The target is an RHS repeat protein from Escherichia coli.

Target sequence: MLARHSPAGRVEKFEYNAAHGQLSRYTAADGAEWQYCYDERGLPVSLVSPQGEETRLAYTPQGLLSGIFRQDERRLGIEYDHHNRPETLTDVMGREHHTEYSGHDLPVKMRGPSGQSVRLQWQQHHKLSGIERAGTGAEGFRYDRHGNLLAWTDGNGVV

Starting binder: MSSLEDLAYIINGSPEEVNEYARETGKSPAFVRLFLKIKKISKRTLVVIVVYAYFFDDDDDFFR

Structure prediction before any mutation:
Amino acid sequence: MLARHSPAGRVEKFEYNAAHGQLSRYTAADGAEWQYCYDERGLPVSLVSPQGEETRLAYTPQGLLSGIFRQDERRLGIEYDHHNRPETLTDVMGREHHTEYSGHDLPVKMRGPSGQSVRLQWQQHHKLSGIERAGTGAEGFRYDRHGNLLAWTDGNGVV
Amino acid sequence: MSSLEDLAYIINGSPEEVNEYARETGKSPAFVRLFLKIKKISKRTLVVIVVYAYFFDDDDDFFR
Repeated sequence: MLARHSPAGRVEKFEYNAAHGQLSRYTAADGAEWQYCYDERGLPVSLVSPQGEETRLAYTPQGLLSGIFRQDERRLGIEYDHHNRPETLTDVMGREHHTEYSGHDLPVKMRGPSGQSVRLQWQQHHKLSGIERAGTGAEGFRYDRHGNLLAWTDGNGVV
Repeated sequence: MSSLEDLAYIINGSPEEVNEYARETGKSPAFVRLFLKIKKISKRTLVVIVVYAYFFDDDDDFFR
């Protein structure tokens, strides 16, 4: 790939593997590099940061993301229900987070291992329109029908 | 994710908008490109992962 030049002489680079034309290395204008590897299905399985830290990705036989690993530790595990919706997320300590869905297959609540929960609101066009922690003073936000972020505050916030 | 605004932008934005946002804010392009590449996974999975990362994971560098 030909390099793109900037006025300061710094060059952003994109390199692709010959087998499938997939991005294999990105070099930012400041020289920072990211590297990517893929499996035989074309799914990304490795990401290496400029600092040399590798993030590995695992998939189910159906190609659904099932694990995110760093330094050989599973940072997140993902299990799916029989409709291929993410049902259970498992954290680095092995604790489970459960996701609940509406009748329209949209995630509407995530419940953590200690009972803490977050609710999600959706507009008619499947656009996420709000997220909030359950309970008084929960952090949250909403968007109006024009896509503008509405202010949200803890406690006695205005909606 | 560092803010609810970042989370909402990533969830609701097009792949191009998310990529531009990541460049403007200094977020890792690798993170954005990874999710764009695996965007064949459902939006449900993306939403669940980013909500987990913001509300339940104390590690700011979860995806870095």

All the structures and outcomes here come from computed models of the interface, not from measurements.

The first round makes I11D/R44I/F62D, and this variant is predicted to bind the target worse. In the starting binder, Ile11 rests on target Leu128, Arg44 lies against target Arg85, Tyr101 and Pro107, and Phe62 covers target Ile68 and Leu76. The variant cannot be placed on the target with confidence, so its contacts are unknown. Putting charges at two hydrophobic contacts could be costly, but the three edits can't be separated. The starting design remains the parent sequence.

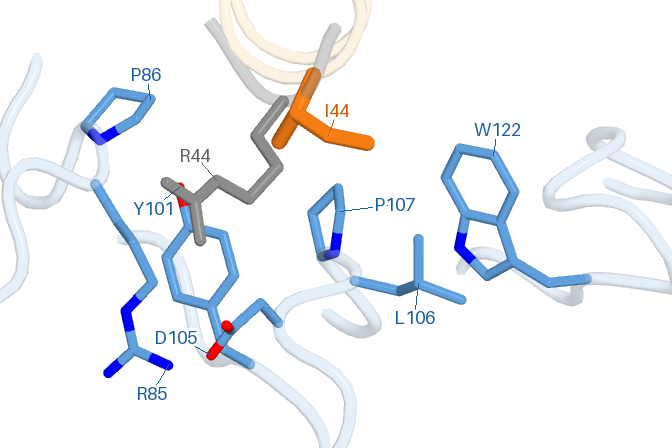
R44I near target Arg85, Tyr101 and Pro107, with the old side chain gray, the new one orange and target residues blue, as in the other close-ups. In every panel, a dashed line is a polar contact in that particular model; the description keeps to bonds found in a majority of the models.

If you make L4S/P29M, predicted binding goes up. In the binder's first helix, Leu4 lies on target Glu139, Gly140 and Phe141. The smaller Ser4 keeps Phe141, reaches Trp152 and makes a backbone hydrogen bond to Tyr143, so the helix may be settling differently. Position 29, in the third helix, has no lasting target contact as either proline or methionine. Either edit could be responsible, and both enter the parent sequence.

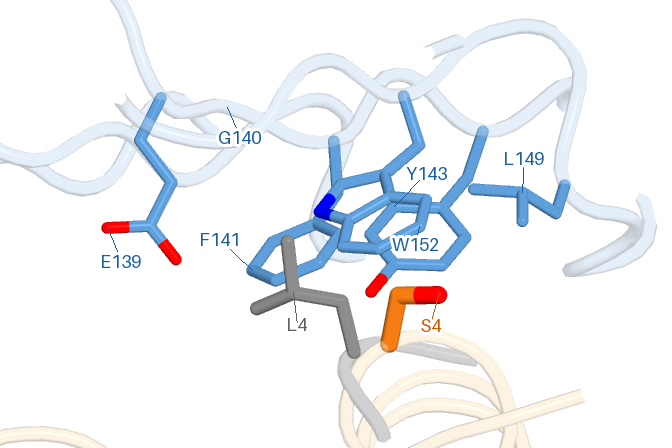
L4S with target Glu139, Phe141, Tyr143 and Trp152.

Now, when it comes to R33H/Y52F, predicted binding stays about where it was. Binder Arg33 has a salt bridge to target Glu12 and a hydrogen bond to Tyr26, while histidine hydrogen-bonds to target Trp34 and Tyr36, which may be an even trade. In the fourth helix, Phe52 keeps the tyrosine's contacts with target Leu76, Leu89, Asp91, His97 and Met110, suggesting that the ring matters more than the hydroxyl. Neither edit is kept.

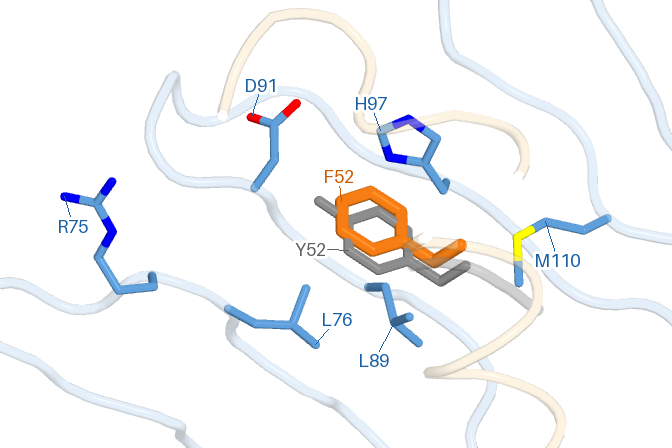
Y52F among target Leu76, Leu89, Asp91, His97 and Met110.

The F62A variant binds about equally well in the prediction. Phe62, in the binder's tail, now sits against target Leu47, Thr55 and Arg70, whereas alanine only grazes Arg70. Losing a whole ring at no clear cost suggests that it is not an anchor here. The parent sequence keeps phenylalanine.

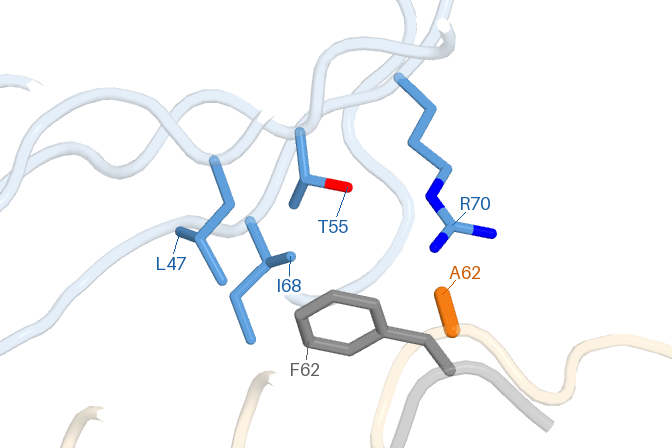
F62A near target Leu47, Thr55 and Arg70.

Make I49F/F63L and predicted binding goes down. Binder Ile49, in the fourth helix, touches target Leu76 and Ile78, but phenylalanine keeps only Leu76. In the tail, Phe63 contacts target Ile68, and leucine finds no regular partner. Both edits give up hydrophobic contact, so either could explain the decline, and both are dropped.

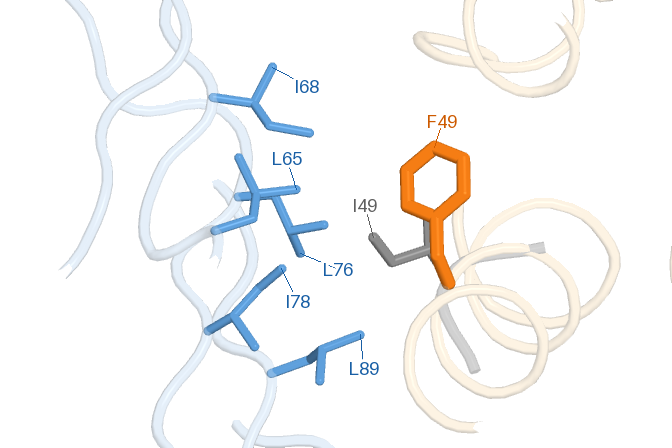
I49F with target Leu76 and Ile78.

With R23E/F55L, predicted binding gets worse. Arg23, in the binder's second helix, just brushes target Glu12, and glutamate there brings two negative charges together. Binder Phe55 spans target Val118, Ile131 and Arg133, while leucine reaches only Val118. Repulsion and reduced packing are both plausible causes. The parent sequence stands.

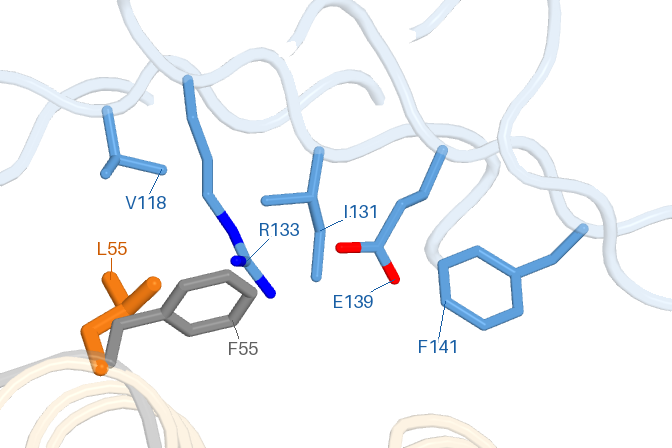
F55L with target Val118, Ile131 and Arg133.

The E5K/K37L/I41Q variant is predicted to bind better, and the binder shifts on the target. Glu5 has no consistent partner, but Lys5 lies against target Leu149. In the third helix, Lys37 touches target Phe14, while Leu37 rests on Tyr36 and Pro44, a natural setting for a hydrophobic side chain. Binder Ile41 contacts target Leu65, whereas Gln41 meets Pro44 and hydrogen-bonds to Tyr59. Binder Tyr9 and Met29 also pick up contacts. With so much moving, no single edit gets the credit, and all three are carried forward.

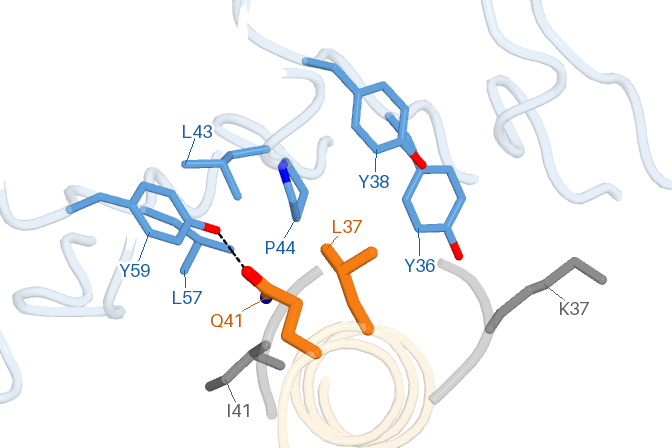
K37L/I41Q near target Tyr36, Pro44 and Tyr59, with the old binder laid onto the new pose.

If you make I49L, predicted binding drops a long way. In this parent sequence Ile49 touches target Leu76, and leucine touches Ile78 instead. Farther off, binder Arg33 loses target Trp34 and Leu47. The two side chains are isomers, so shape is the likely issue: isoleucine branches nearer the backbone and may seat the helix differently. The local swap alone hardly explains so large a loss. Ile49 stays.

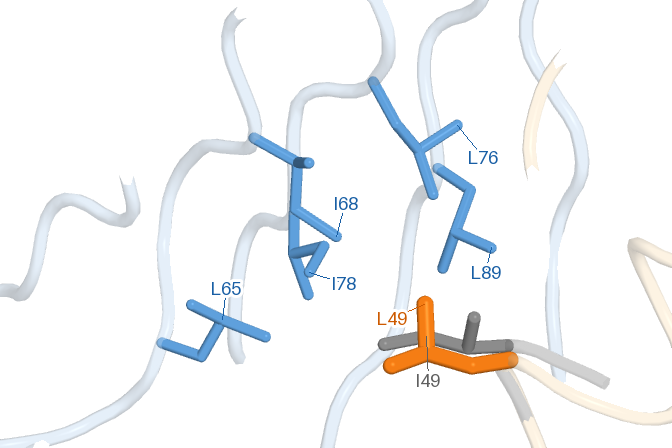
I49L with target Leu76 and Ile78.

When it comes to S2I/N12Y/K43N, predicted binding gets worse. Binder position 2 makes no steady contact either way. Asn12 hydrogen-bonds to target Tyr143, while Tyr12 lies against that residue and bonds to the Leu128 backbone instead. Binder Lys43 hydrogen-bonds to the backbone of target His126, a link the shorter asparagine loses. Binder Ser4 and Tyr9 lose packing too, so the bulky tyrosine may be disturbing the first helix, though it isn't tested alone. None of the edits is kept.

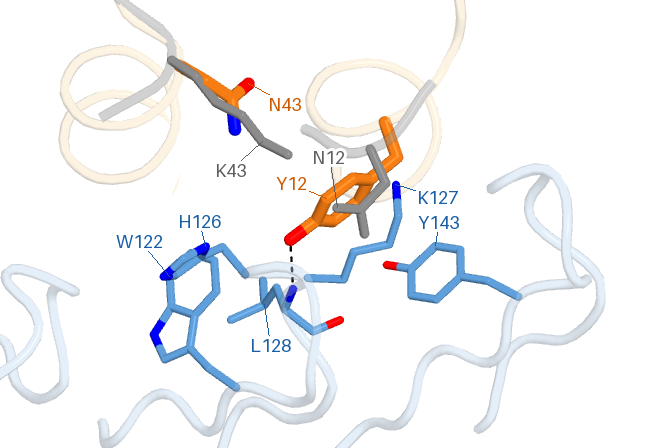
N12Y/K43N with target His126, Leu128 and Tyr143.

The L34M/R64Q variant is expected to bind worse. Leu34, in the binder's third helix, rests on target Thr55, while methionine only skims Leu47, Thr55 and Ile68. The binder's terminal Arg64 makes backbone hydrogen bonds to target Arg70 and Arg75, which vanish with glutamine. Binder Arg33 also comes off target Tyr26 and Trp34. Either the helix or the tail could be the source of the loss, and the parent sequence is unchanged.

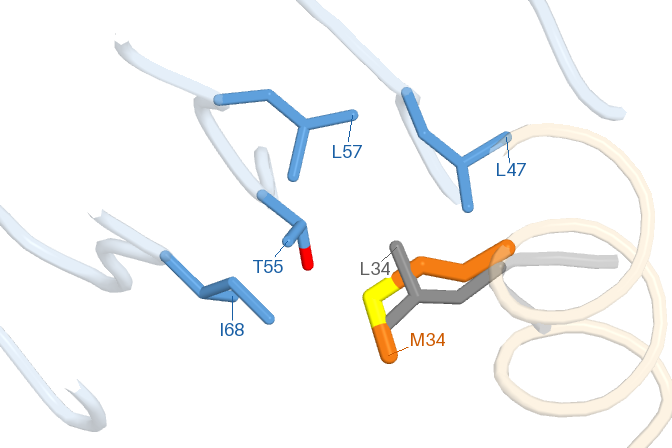
L34M with target Leu47, Thr55 and Ile68.

Make K43E/F63N and predicted binding stays roughly put. Binder Glu43 loses the lysine's hydrogen bond to target His126, and Asn63 gives up the phenylalanine's faint contact with target Arg70. The tail rearranges, with binder Asp61 gaining a salt bridge to target Arg75. The His126 bond therefore looks dispensable or offset, which makes it a weaker suspect for the earlier loss involving K43N. These edits are not adopted.

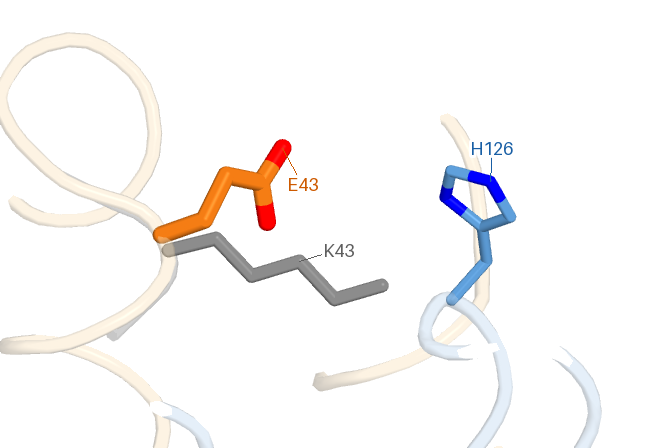
K43E beside target His126.

For I49M/F55T, predicted binding gets worse. Binder Met49 reaches target Ile68, Leu76 and Ile78, where isoleucine touches only Leu76. Binder Thr55, however, holds just Val118 on the target and loses Ile131 and Arg133, as leucine did. That repeated pattern suggests position 55 needs a large ring, although methionine may share the blame despite its wider reach. Both edits are dropped.

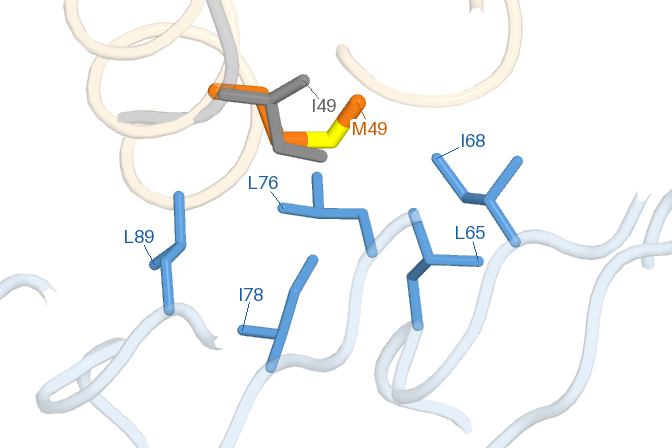
I49M among target Ile68, Leu76 and Ile78.

The L34F variant binds worse, according to the prediction. Binder Leu34 contacts target Thr55, and the ring moves to Leu47 and Leu57. Those are suitable hydrophobic partners, but binder Arg33 loses target Trp34 and Leu47, and Gln41 loses its hydrogen bond to Tyr59. As with methionine, a longer side chain here may unsettle the rest of the third helix. Leu34 is retained.

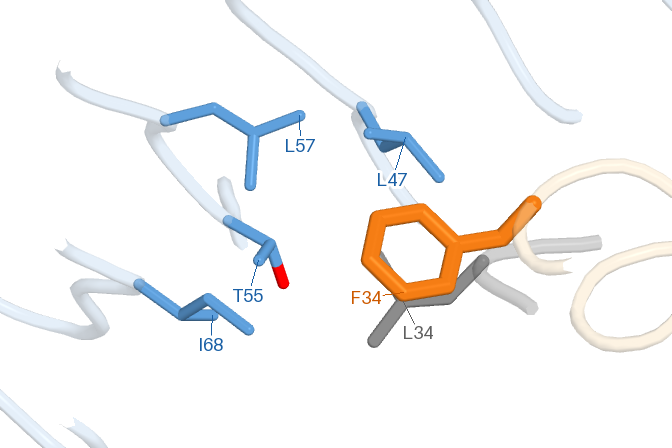
L34F with target Leu47, Thr55 and Leu57.

If you make Y9F, predicted binding hardly moves. Both rings, on the binder's first helix, lie against target Leu149, and no other contact changes. The hydroxyl appears to add little to this nonpolar contact. The parent sequence keeps tyrosine.

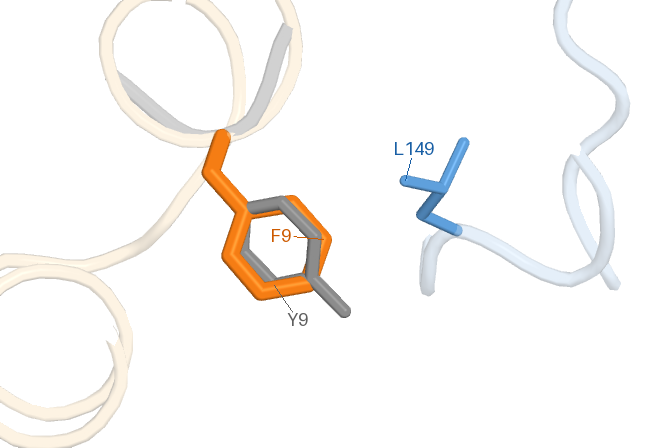
Y9F beside target Leu149.

Now, when it comes to V48L, predicted binding gets worse. Val48, in the binder's fourth helix, nestles among target Pro86, Leu89, Pro107 and Met110. Leucine keeps them all and adds Thr99, yet in the third helix Met29 and Arg33 come away from target Trp34. Valine may already fill the space, so that extra bulk nudges the binder out of place. The edit is discarded.

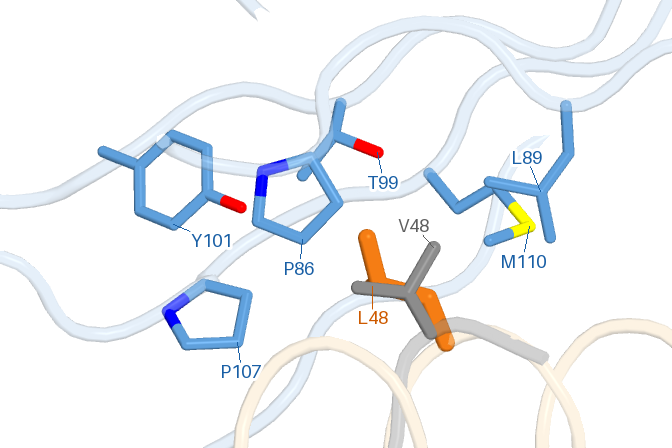
V48L among target Pro86, Leu89, Thr99, Pro107 and Met110.

The K5L variant is predicted to bind about equally well. Binder Lys5 lies along target Leu149, while leucine touches Trp152 instead. One nonpolar contact seems to substitute for another, with no obvious need for the positive charge. Lys5 stays in the parent sequence.

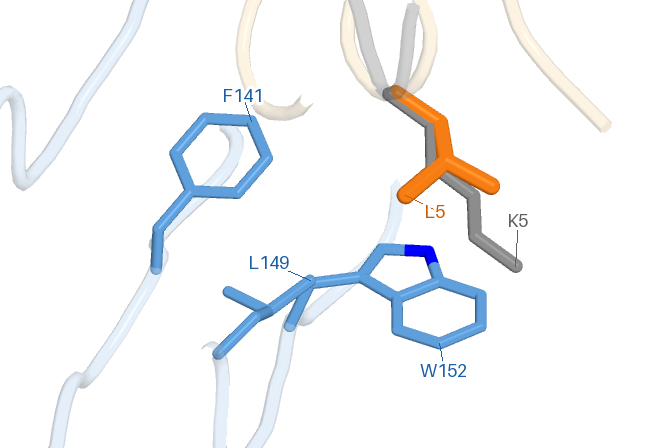
K5L with target Leu149 and Trp152.

If you make A30D, predicted binding goes up. Ala30, early in the binder's third helix, makes only glancing contact with target Trp34 and Leu47. Aspartate accepts a hydrogen bond from Trp34, and binder Ile11 and Ile49 regain contact with target Leu128 and Ile78, respectively. These gains apparently outweigh placing a negative charge near target Glu53. The edit is kept.

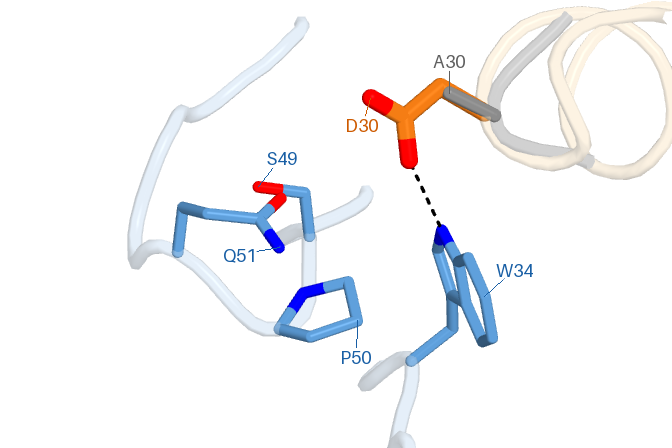
A30D with target Trp34, Ser49, Pro50 and Gln51.

The best design overall carries L4S/E5K/P29M/A30D/K37L/I41Q. It has a confidently modelled interface and is predicted to bind far better than the starting binder.

Final sequence: MSSSKDLAYIINGSPEEVNEYARETGKSMDFVRLFLLIKKQSKRTLVVIVVYAYFFDDDDDFFR

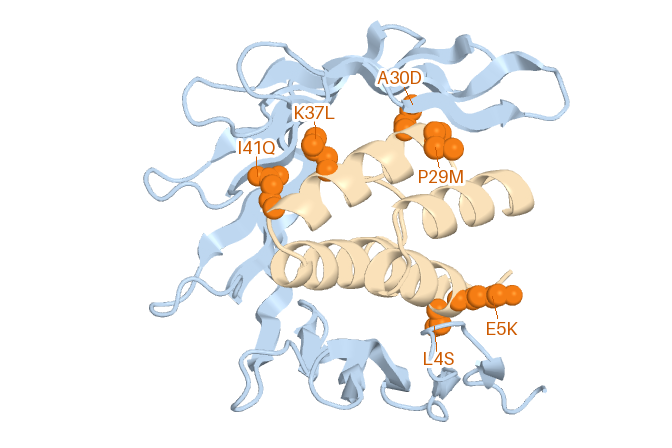
The whole final complex, with the target pale blue, the binder pale orange and side chains that differ from the start as orange spheres.

For this target, the predictions favor a closely fitted hydrophobic fourth helix. That means valine at binder position 48 and isoleucine at 49, an aromatic ring at 52 against target Leu89, His97 and Met110, and phenylalanine at 55 across target Val118, Ile131 and Arg133. Binder Phe56 also lies broadly on the target around His97 and Val118, though it is never varied.

On the third helix, they favor leucine at 34 and aspartate at 30 to hydrogen-bond with target Trp34. Binder Leu37 against target Tyr36 and Pro44, and Gln41 bonding to target Tyr59, are supported as part of a combined change. The same holds for Ser4 on the first helix, where Ile11 and Asn12 also hold target Leu128. Binder positions 5, 9, 43, 62 and 63 appear more forgiving, at least for the swaps that leave predicted binding level.

The models argue against extra bulk at binder positions 34 and 48, replacing Ile49 even with leucine, and shrinking Phe55. Aspartate at hydrophobic contacts and an acidic residue beside target Glu12 are also suspect, though tested only in combination. Above all, the predictions favor side chains that fit without displacing the rest of the binder: several unfavorable edits gain a local contact while binder Arg33 slips off target Trp34.